The starting design is a 70-residue minibinder that lays four strands and a loop against a helical surface of its target, a DUF1904 domain-containing protein from Clostridiaceae. All structures and outcomes described here come from computation, and none has been measured.

Target sequence: MLTISLHFPRCSGHERKNRLIKSIVFRVAGRFSLPDQDVRVIFYESEFRSDMEPNLGDFIHIDVVSCPPLVLEEKKALAEILKDEINIFSGTKVDDVSIFIMNSDCESFFE

Starting binder sequence: PVDLKKYYNSDLTFAEKNNKLILVSVYPSKDGSDEPRVDLRIVMRSGNYDLYKDISIEEAERRVEAVLAQ

Predicted starting complex, target first:
């Protein structure tokens, strides 16, 4: 089970957001041999962010929770997929992307 | 046959077929032509993908048809 929370500044384009979510689910599920339903992607837009200052650059942040735990090489592979998808979505390379990958046991996951 | 022109006004511009994800964006030409342009992405379960930017509708339809024929 992977839960992926994408945090963007305000941005437009329903269709490109849907394509982003779908491509992340497809690539991540394929890479980790998961059913697509075991990869949950949420797109957030926020108005109030620390990058609202005129002289600060925008950032994109991603939180991932994984059960069972991922090893470092799996975390790196996941991070590269996510960065690549962010670049496709943005139409350019985005330098300020932060990704936090948190491991959990599956006994902490409730449906 | 594939008809990608119907996606001009679609809220949903992807399809999953033959273990591939097909992502399509159909938009007006910037040069004033009446012919729409297409960005097409074909994603494999390996995580690899082919990306075709700013191609003709006919080329995009041909490539999608090739995926459907697999």
């Amino acid at each position: 089970m992977l839960t992926i929370s994408l945090h963007f500044p305000r941005c437009s384009g329903h269709e490109r957001k849907n394509r982003l979510i779908k491509s992340i689910v497809f690539r991540v599920a394929g890479r980790f041999s998961l059913p697509d339903q075991d990869v949950r992607v949420i797109f957030y837009e926020s108005e109030f962010r620390s990058d609202m200052e005129p002289n600060l650059g925008d950032f994109i942040h991603i939180d991932v929770v994984s059960c069972p735990p991922l090893v470092l090489e799996e975390k790196k592979a996941l991070a590269e997929i996510l960065k690549d998808e962010i670049n496709i979505f943005s139409g350019t390379k985005v330098d300020d992307v932060s990704i936090f990958i948190m491991n959990s046991d599956c006994e902490s996951f409730f449906e | 046959p594939v008809d990608l022109k119907k996606y001009y006004n679609s809220d949903l511009t992807f399809a999953e077929k033959n273990n591939k994800l097909i992502l399509v964006s159909v938009y007006p030409s910037k040069d004033g032509s009446d012919e729409p342009r297409v960005d097409l992405r074909i994603v494999m379960r390996s995580g690899n993908y082919d990306l075709y930017k700013d191609i003709s509708i006919e080329e995009a339809e041909r490539r999608v048809e090739a995926v459907l024929a697999q």

On the binder's first strand, D11 and T13 hydrogen bond to target E15 and R19 respectively, while F14 and E16 lie against target K22 and F26. On the second, L21 meets target K22, S23 and F26, and L23 rests on target R19. The third strand pairs R41 with target E85 and sets V43 against target F26 and R27. Binder R45 reaches from the loop to target F26 and D36. On the fourth strand, G47 makes a backbone hydrogen bond to target R27, and Y49 contacts target R27, D84 and I88.

## Variant 1: S10R

Binder S10, on the first strand, only grazes target E15. What does an arginine do here?

Predicted affinity rises, and this variant becomes the current lead. R10 lies along target E15 and forms a salt bridge with it, so a longer reach and a complementary charge probably explain the gain. Elsewhere, binder D11 settles against target R16 and R19, binder V24 gains a backbone hydrogen bond to target R19, and binder F14 leaves target K22.

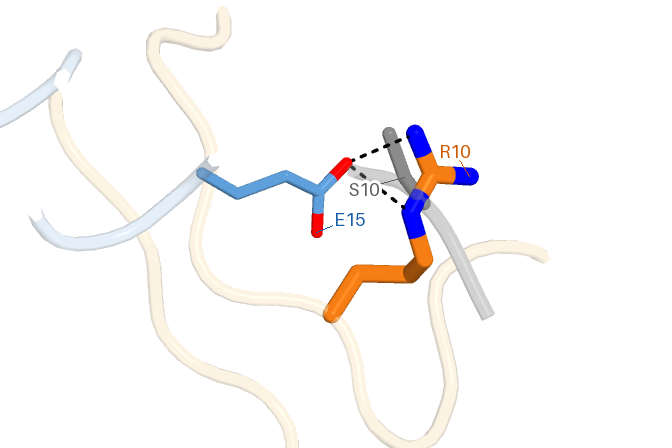
S10R beside target E15, with the old binder laid onto the new pose, the old side chain in gray, the new one in orange and the target residue in blue. In every panel, a dashed line is a polar contact in that particular model; the text follows the consensus of the predictions, so the two can differ.

## Variant 2: N9G and L12V

In the same strand, binder N9 has no steady target contact, and L12 just brushes target R19. How do glycine at 9 and valine at 12 fare together?

The pair brings a predicted gain, and both mutations are carried forward. G9 has no lasting contact either, and V12 lightly touches target E15 and R19. Binder S25 gains a hydrogen bond to target R19, while binder D11 loses its backbone bond to target E15. These shifts do not clearly explain the gain, and neither mutation can be credited alone.

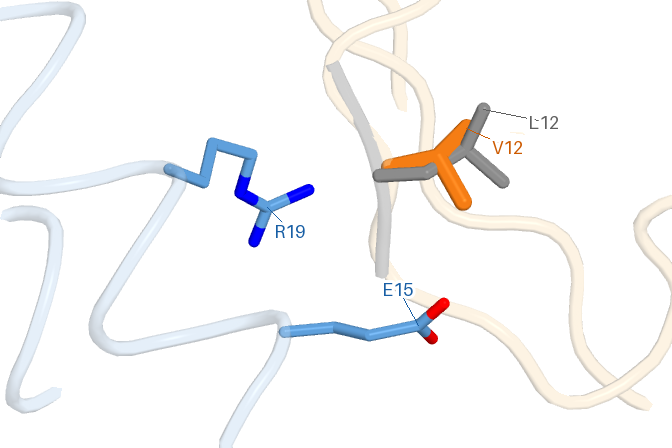
L12V with target E15 and R19.

## Variant 3: V12E

Binder V12 makes only glancing contact with target E15 and R19. What follows when it becomes glutamate?

A large predicted loss follows, and the current lead stands. E12 finds no steady partner, binder R10 parts from target E15, and binder V24 loses its bond to target R19. An extra negative charge near target E15 may disturb that residue's salt bridge.

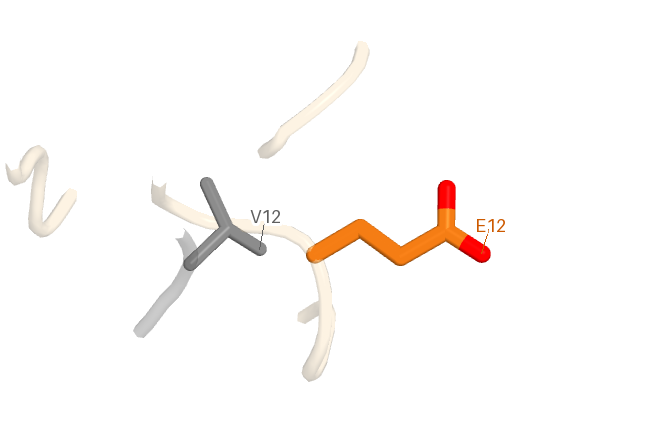
V12E, with the old binder laid onto the new pose and no target residue near enough to draw.

## Variant 4: L23M and R45M

Binder L23 rests on target R19, while binder R45 lies against target F26 and forms a salt bridge with target D36. What if both become methionine?

Predicted affinity falls sharply, so neither mutation is kept. M23 still meets target R19 and adds S23, but M45 only skims target F26, G30 and R31. The missing salt bridge is a plausible cause, though this variant cannot separate the two mutations.

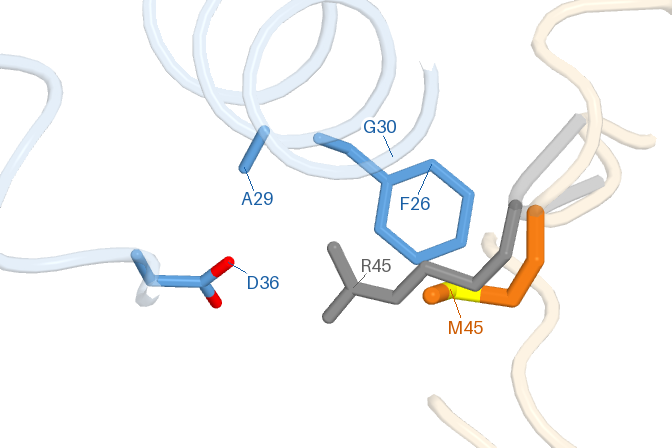
R45M with target F26, A29, G30 and D36.

## Variant 5: R41I

In the current lead, third-strand R41 pairs with target E85, hydrogen bonds to target S23 and leans on target I88, while sitting near the positive charge of target R27. How does isoleucine compare?

It gives a large predicted loss, and R41 stays. I41 retains just a faint touch on target I88, and binder D11 no longer lies against target R19. Arginine's polar contacts seem to outweigh any repulsion from target R27.

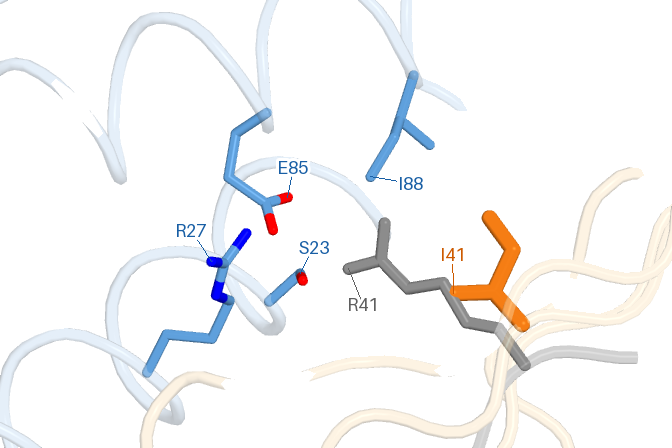
R41I with target S23, R27, E85 and I88.

## Variant 6: R10M

Binder R10 runs alongside target E15 and pairs with its charge. What happens with methionine, which is long but neutral?

Predicted affinity drops steeply, leaving the current lead in place. M10 has no steady target contact, and the hydrogen bonds from binder V24 to target R19 and from binder R41 to target S23 disappear. A flexible chain without the charge appears insufficient here.

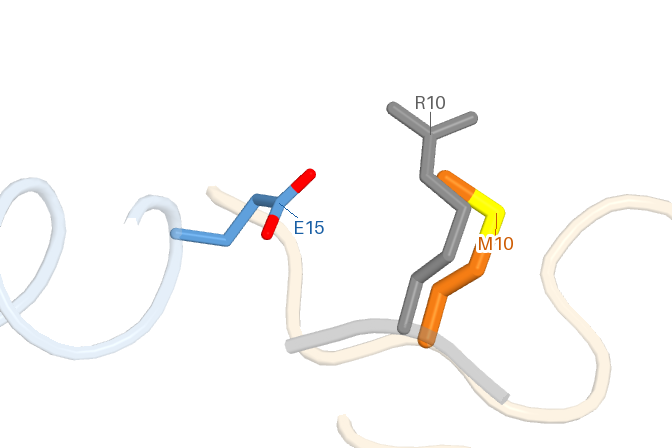
R10M with target E15.

## Variant 7: R10Q

Glutamine is uncharged but can donate hydrogen bonds. How does it do in place of binder R10, the salt-bridge partner of target E15?

The predicted loss is large, and the mutation is dropped. Q10 makes no lasting contact, and binder V24 again loses its bond to target R19. This suggests that polarity cannot substitute for the charge pair.

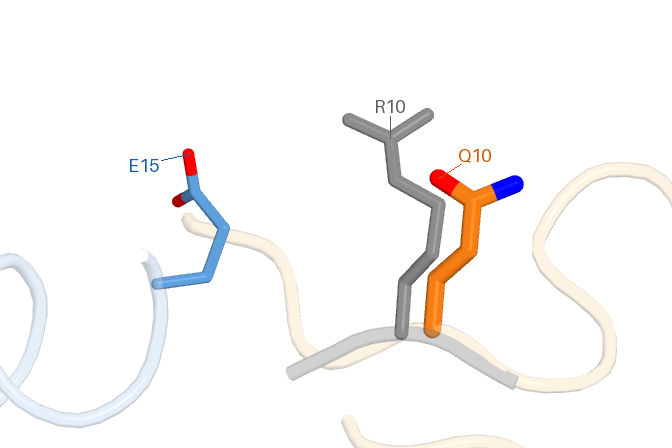
R10Q with target E15.

## Variant 8: R45S

From the binder's loop, R45 covers target F26 and pairs with target D36. What is the effect of serine here?

Predicted affinity falls a long way, so the current lead keeps R45. S45 only brushes target F26 and G30. Binder D11 regains its backbone bond to target E15, but binder S25 loses its bond to target R19. This single mutation shows that position 45 matters in its own right, probably because arginine supplies both reach and charge.

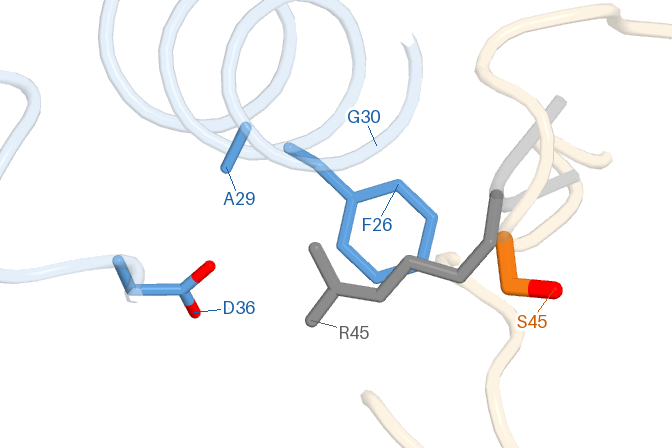
R45S with target F26, A29, G30 and D36.

## Variant 9: T13I

In the current lead, first-strand T13 sits against target K22. What comes of changing it to isoleucine?

The result is a predicted gain, and T13I joins the current lead. I13 contacts both target R19 and K22. Binder E16 gains a salt bridge to target K22 and binder D11 recovers its backbone bond to target E15, although binder R41 loses its bond to target S23. Isoleucine keeps threonine's strand-friendly branching, and its larger nonpolar surface likely suits the hydrocarbon stems of arginine and lysine.

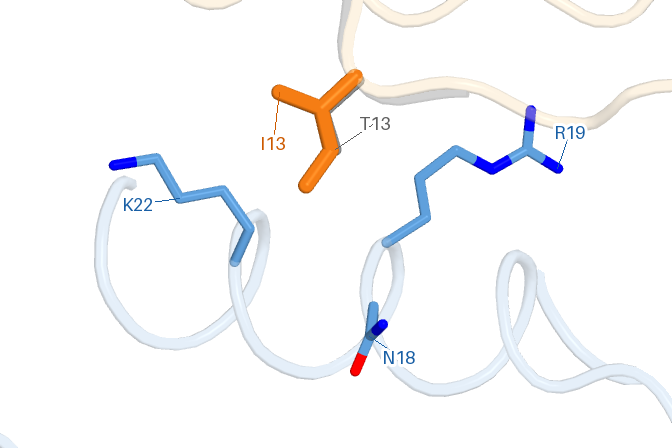
T13I with target N18, R19 and K22.

## Variant 10: E16K

Binder E16 now pairs with target K22 and rests on target F26, close to the negative charge of target D36. What does reversing its charge do?

Predicted affinity falls, and E16 is retained. K16 stays on target F26 and forms a salt bridge with target D36, but the bridge to target K22 is gone, as is binder L21's contact with that lysine. The trade may be poor because target D36 already has a partner in binder R45.

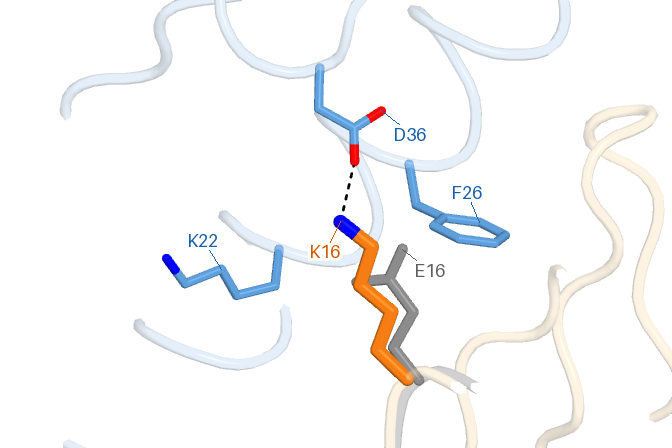
E16K with target K22, F26 and D36.

## Variant 11: R10Q

With I13 in the current lead, binder R10 still forms its salt bridge to target E15. How does glutamine fare in this setting?

There is a predicted loss, milder than the same mutation caused earlier, and R10 remains. Q10 does lie against target E15 this time, but it cannot form the salt bridge, which again points to charge.

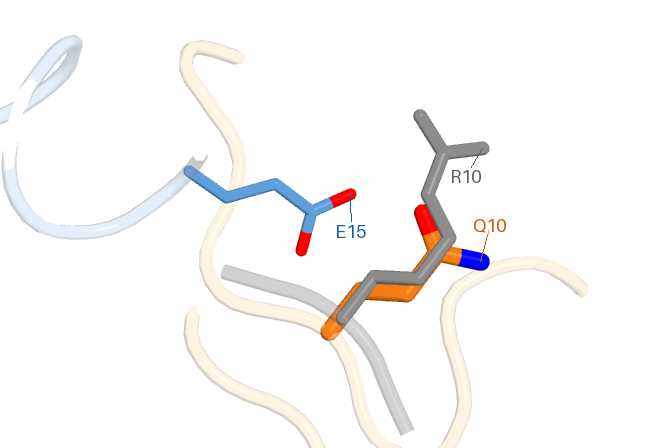
R10Q beside target E15.

## Variant 12: L21M and V43W

Binder L21 touches target K22, S23 and F26, and binder V43 touches target F26 and R27. What happens with methionine at 21 and tryptophan at 43?

Predicted affinity falls heavily, and both mutations are discarded. W43 keeps valine's partners, reaches target I88 and hydrogen bonds to target S23, which M21 no longer contacts. Binder E16 loses its bridge to target K22, and binder S25 its bond to target R19. The bulky ring may shift the sheet's seating, but either mutation could be responsible.

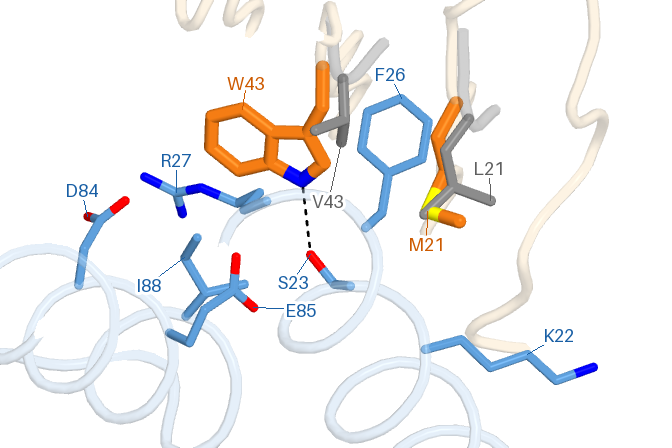
V43W and L21M with target K22, S23, F26, R27, D84, E85 and I88.

## Variant 13: D11Y

Binder D11 has a backbone hydrogen bond to target E15, lies against target R16 and R19, and forms a salt bridge with the latter. How does tyrosine compare?

It produces a predicted loss and is not adopted. Y11 preserves all those contacts except the salt bridge, so aspartate's negative charge is probably what makes the difference.

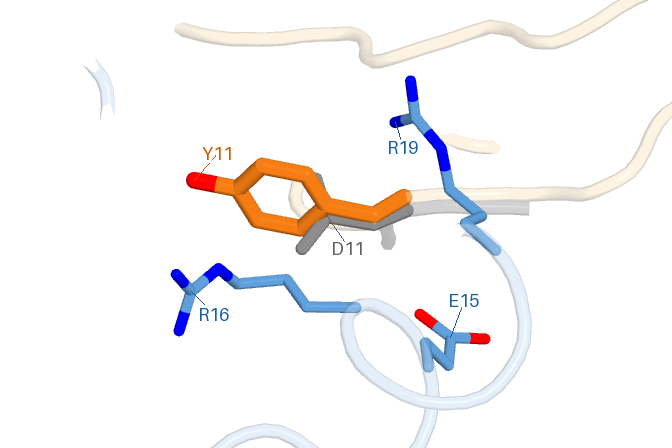
D11Y with target E15, R16 and R19.

## Variant 14: R45E

In the current lead, binder R45 lies over target F26, hydrogen bonds to its backbone and pairs with target D36. What does glutamate do in its place?

The predicted loss is large, and the current lead is unchanged. The modelled complex is too uncertain for new contacts to be described. Repulsion from target D36 is a reasonable guess, based on chemistry alone.

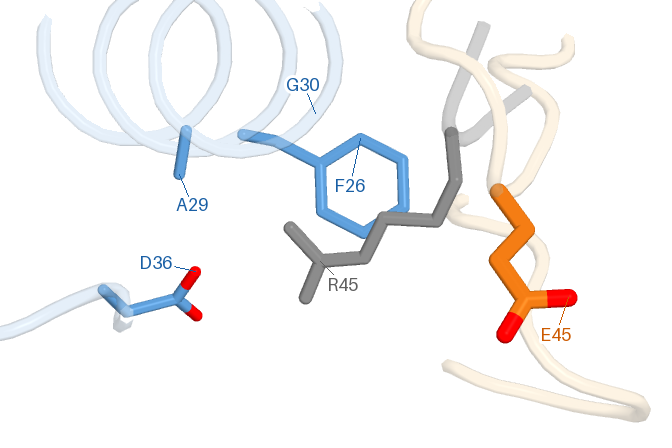
R45E with target F26, A29, G30 and D36.

## Variant 15: L21Y

On the binder's second strand, L21 nestles among target K22, S23 and F26. What if it becomes tyrosine?

Predicted affinity falls markedly, so leucine stays. Y21 touches target K22 and F26 but not S23, and binder E16 loses both its bridge to target K22 and its contact with target F26. The rigid ring may fit less well than leucine and displace its neighbor.

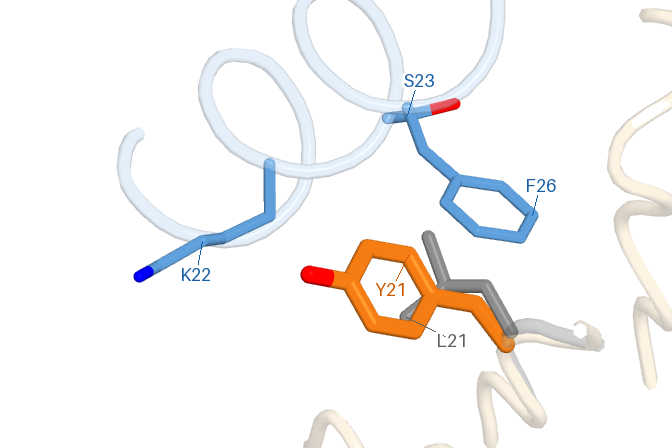
L21Y with target K22, S23 and F26.

## Variant 16: R45T and Y49K

Binder R45 engages target F26 and D36, while fourth-strand Y49 lies against target R27, D84 and I88 and hydrogen bonds to that aspartate. How do threonine at 45 and lysine at 49 perform?

Together they cause a large predicted loss, and neither is kept. T45 contacts target F26 and G30 without arginine's salt bridge or hydrogen bond. K49 pairs with target D84 and still touches I88, but leaves target R27. The result fits the other replacements of binder R45, so the effect of Y49K itself remains unknown.

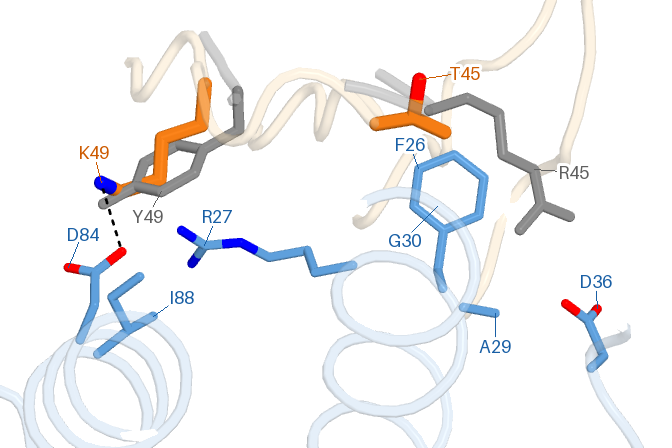
R45T and Y49K with target F26, R27, A29, G30, D36, D84 and I88.

## Variant 17: R10N

Binder R10 reaches target E15 to make a salt bridge. What is the outcome with the shorter asparagine?

Predicted affinity falls, and the current lead holds. N10 has no steady target contact, presumably because it lacks both the length and the positive charge.

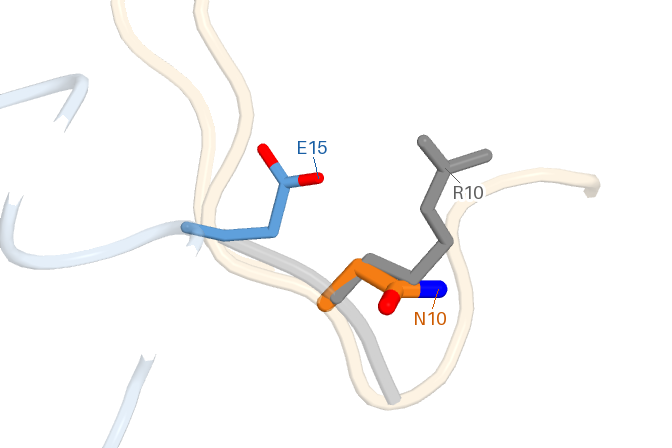
R10N with target E15.

## Variant 18: V24W

Binder V24, on the second strand, makes a backbone hydrogen bond to target R19. What happens when its side chain becomes tryptophan?

A large predicted loss results, and valine is kept. W24 merely grazes target R19, without the hydrogen bond. Binder D11 loses its contacts with target R16 and R19, salt bridge included, while binder V12 gains contacts with target E15 and binder F14 with target K22. The added bulk probably repositions the strands around target R19.

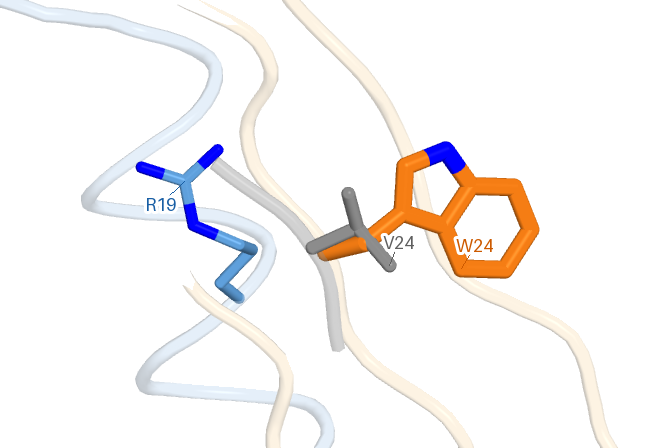
V24W with target R19.

## The final design

The best design is variant 9, which carries N9G, S10R, L12V and T13I. It shows a large predicted gain over the start, and its interface is modelled with confidence.

Final binder sequence: PVDLKKYYGRDVIFAEKNNKLILVSVYPSKDGSDEPRVDLRIVMRSGNYDLYKDISIEEAERRVEAVLAQ

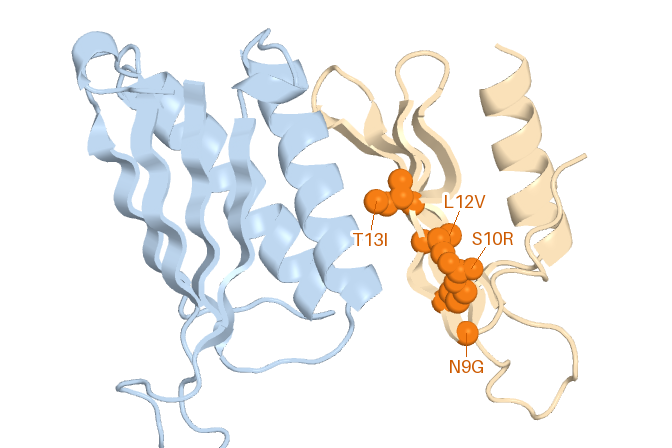
The whole final complex, with the target in pale blue, the binder in pale orange and the side chains that differ from the start as orange spheres.

## What this target wants

The predictions favor a binder that matches the target's charges site by site: arginine at 10 for target E15, at 41 for target E85 and at 45 for target D36, with aspartate at 11 for target R19 and glutamate at 16 for target K22. Between these pairs they favor moderately sized nonpolar side chains, notably isoleucine at 13 against target R19 and K22, and leucine at 21 against target K22, S23 and F26. Valine at 24 preserves a backbone bond to target R19. Binder L23, V43 and Y49 also line the interface, but they were changed only in pairs, as were positions 9 and 12 in their shared gain, so their individual contributions are uncertain.

The predictions argue against neutralizing or reversing the paired charges, placing glutamate at binder position 12, or putting large aromatic rings at 21, 24 and possibly 43. A new contact is no guarantee of a predicted gain when existing ones are lost along with it.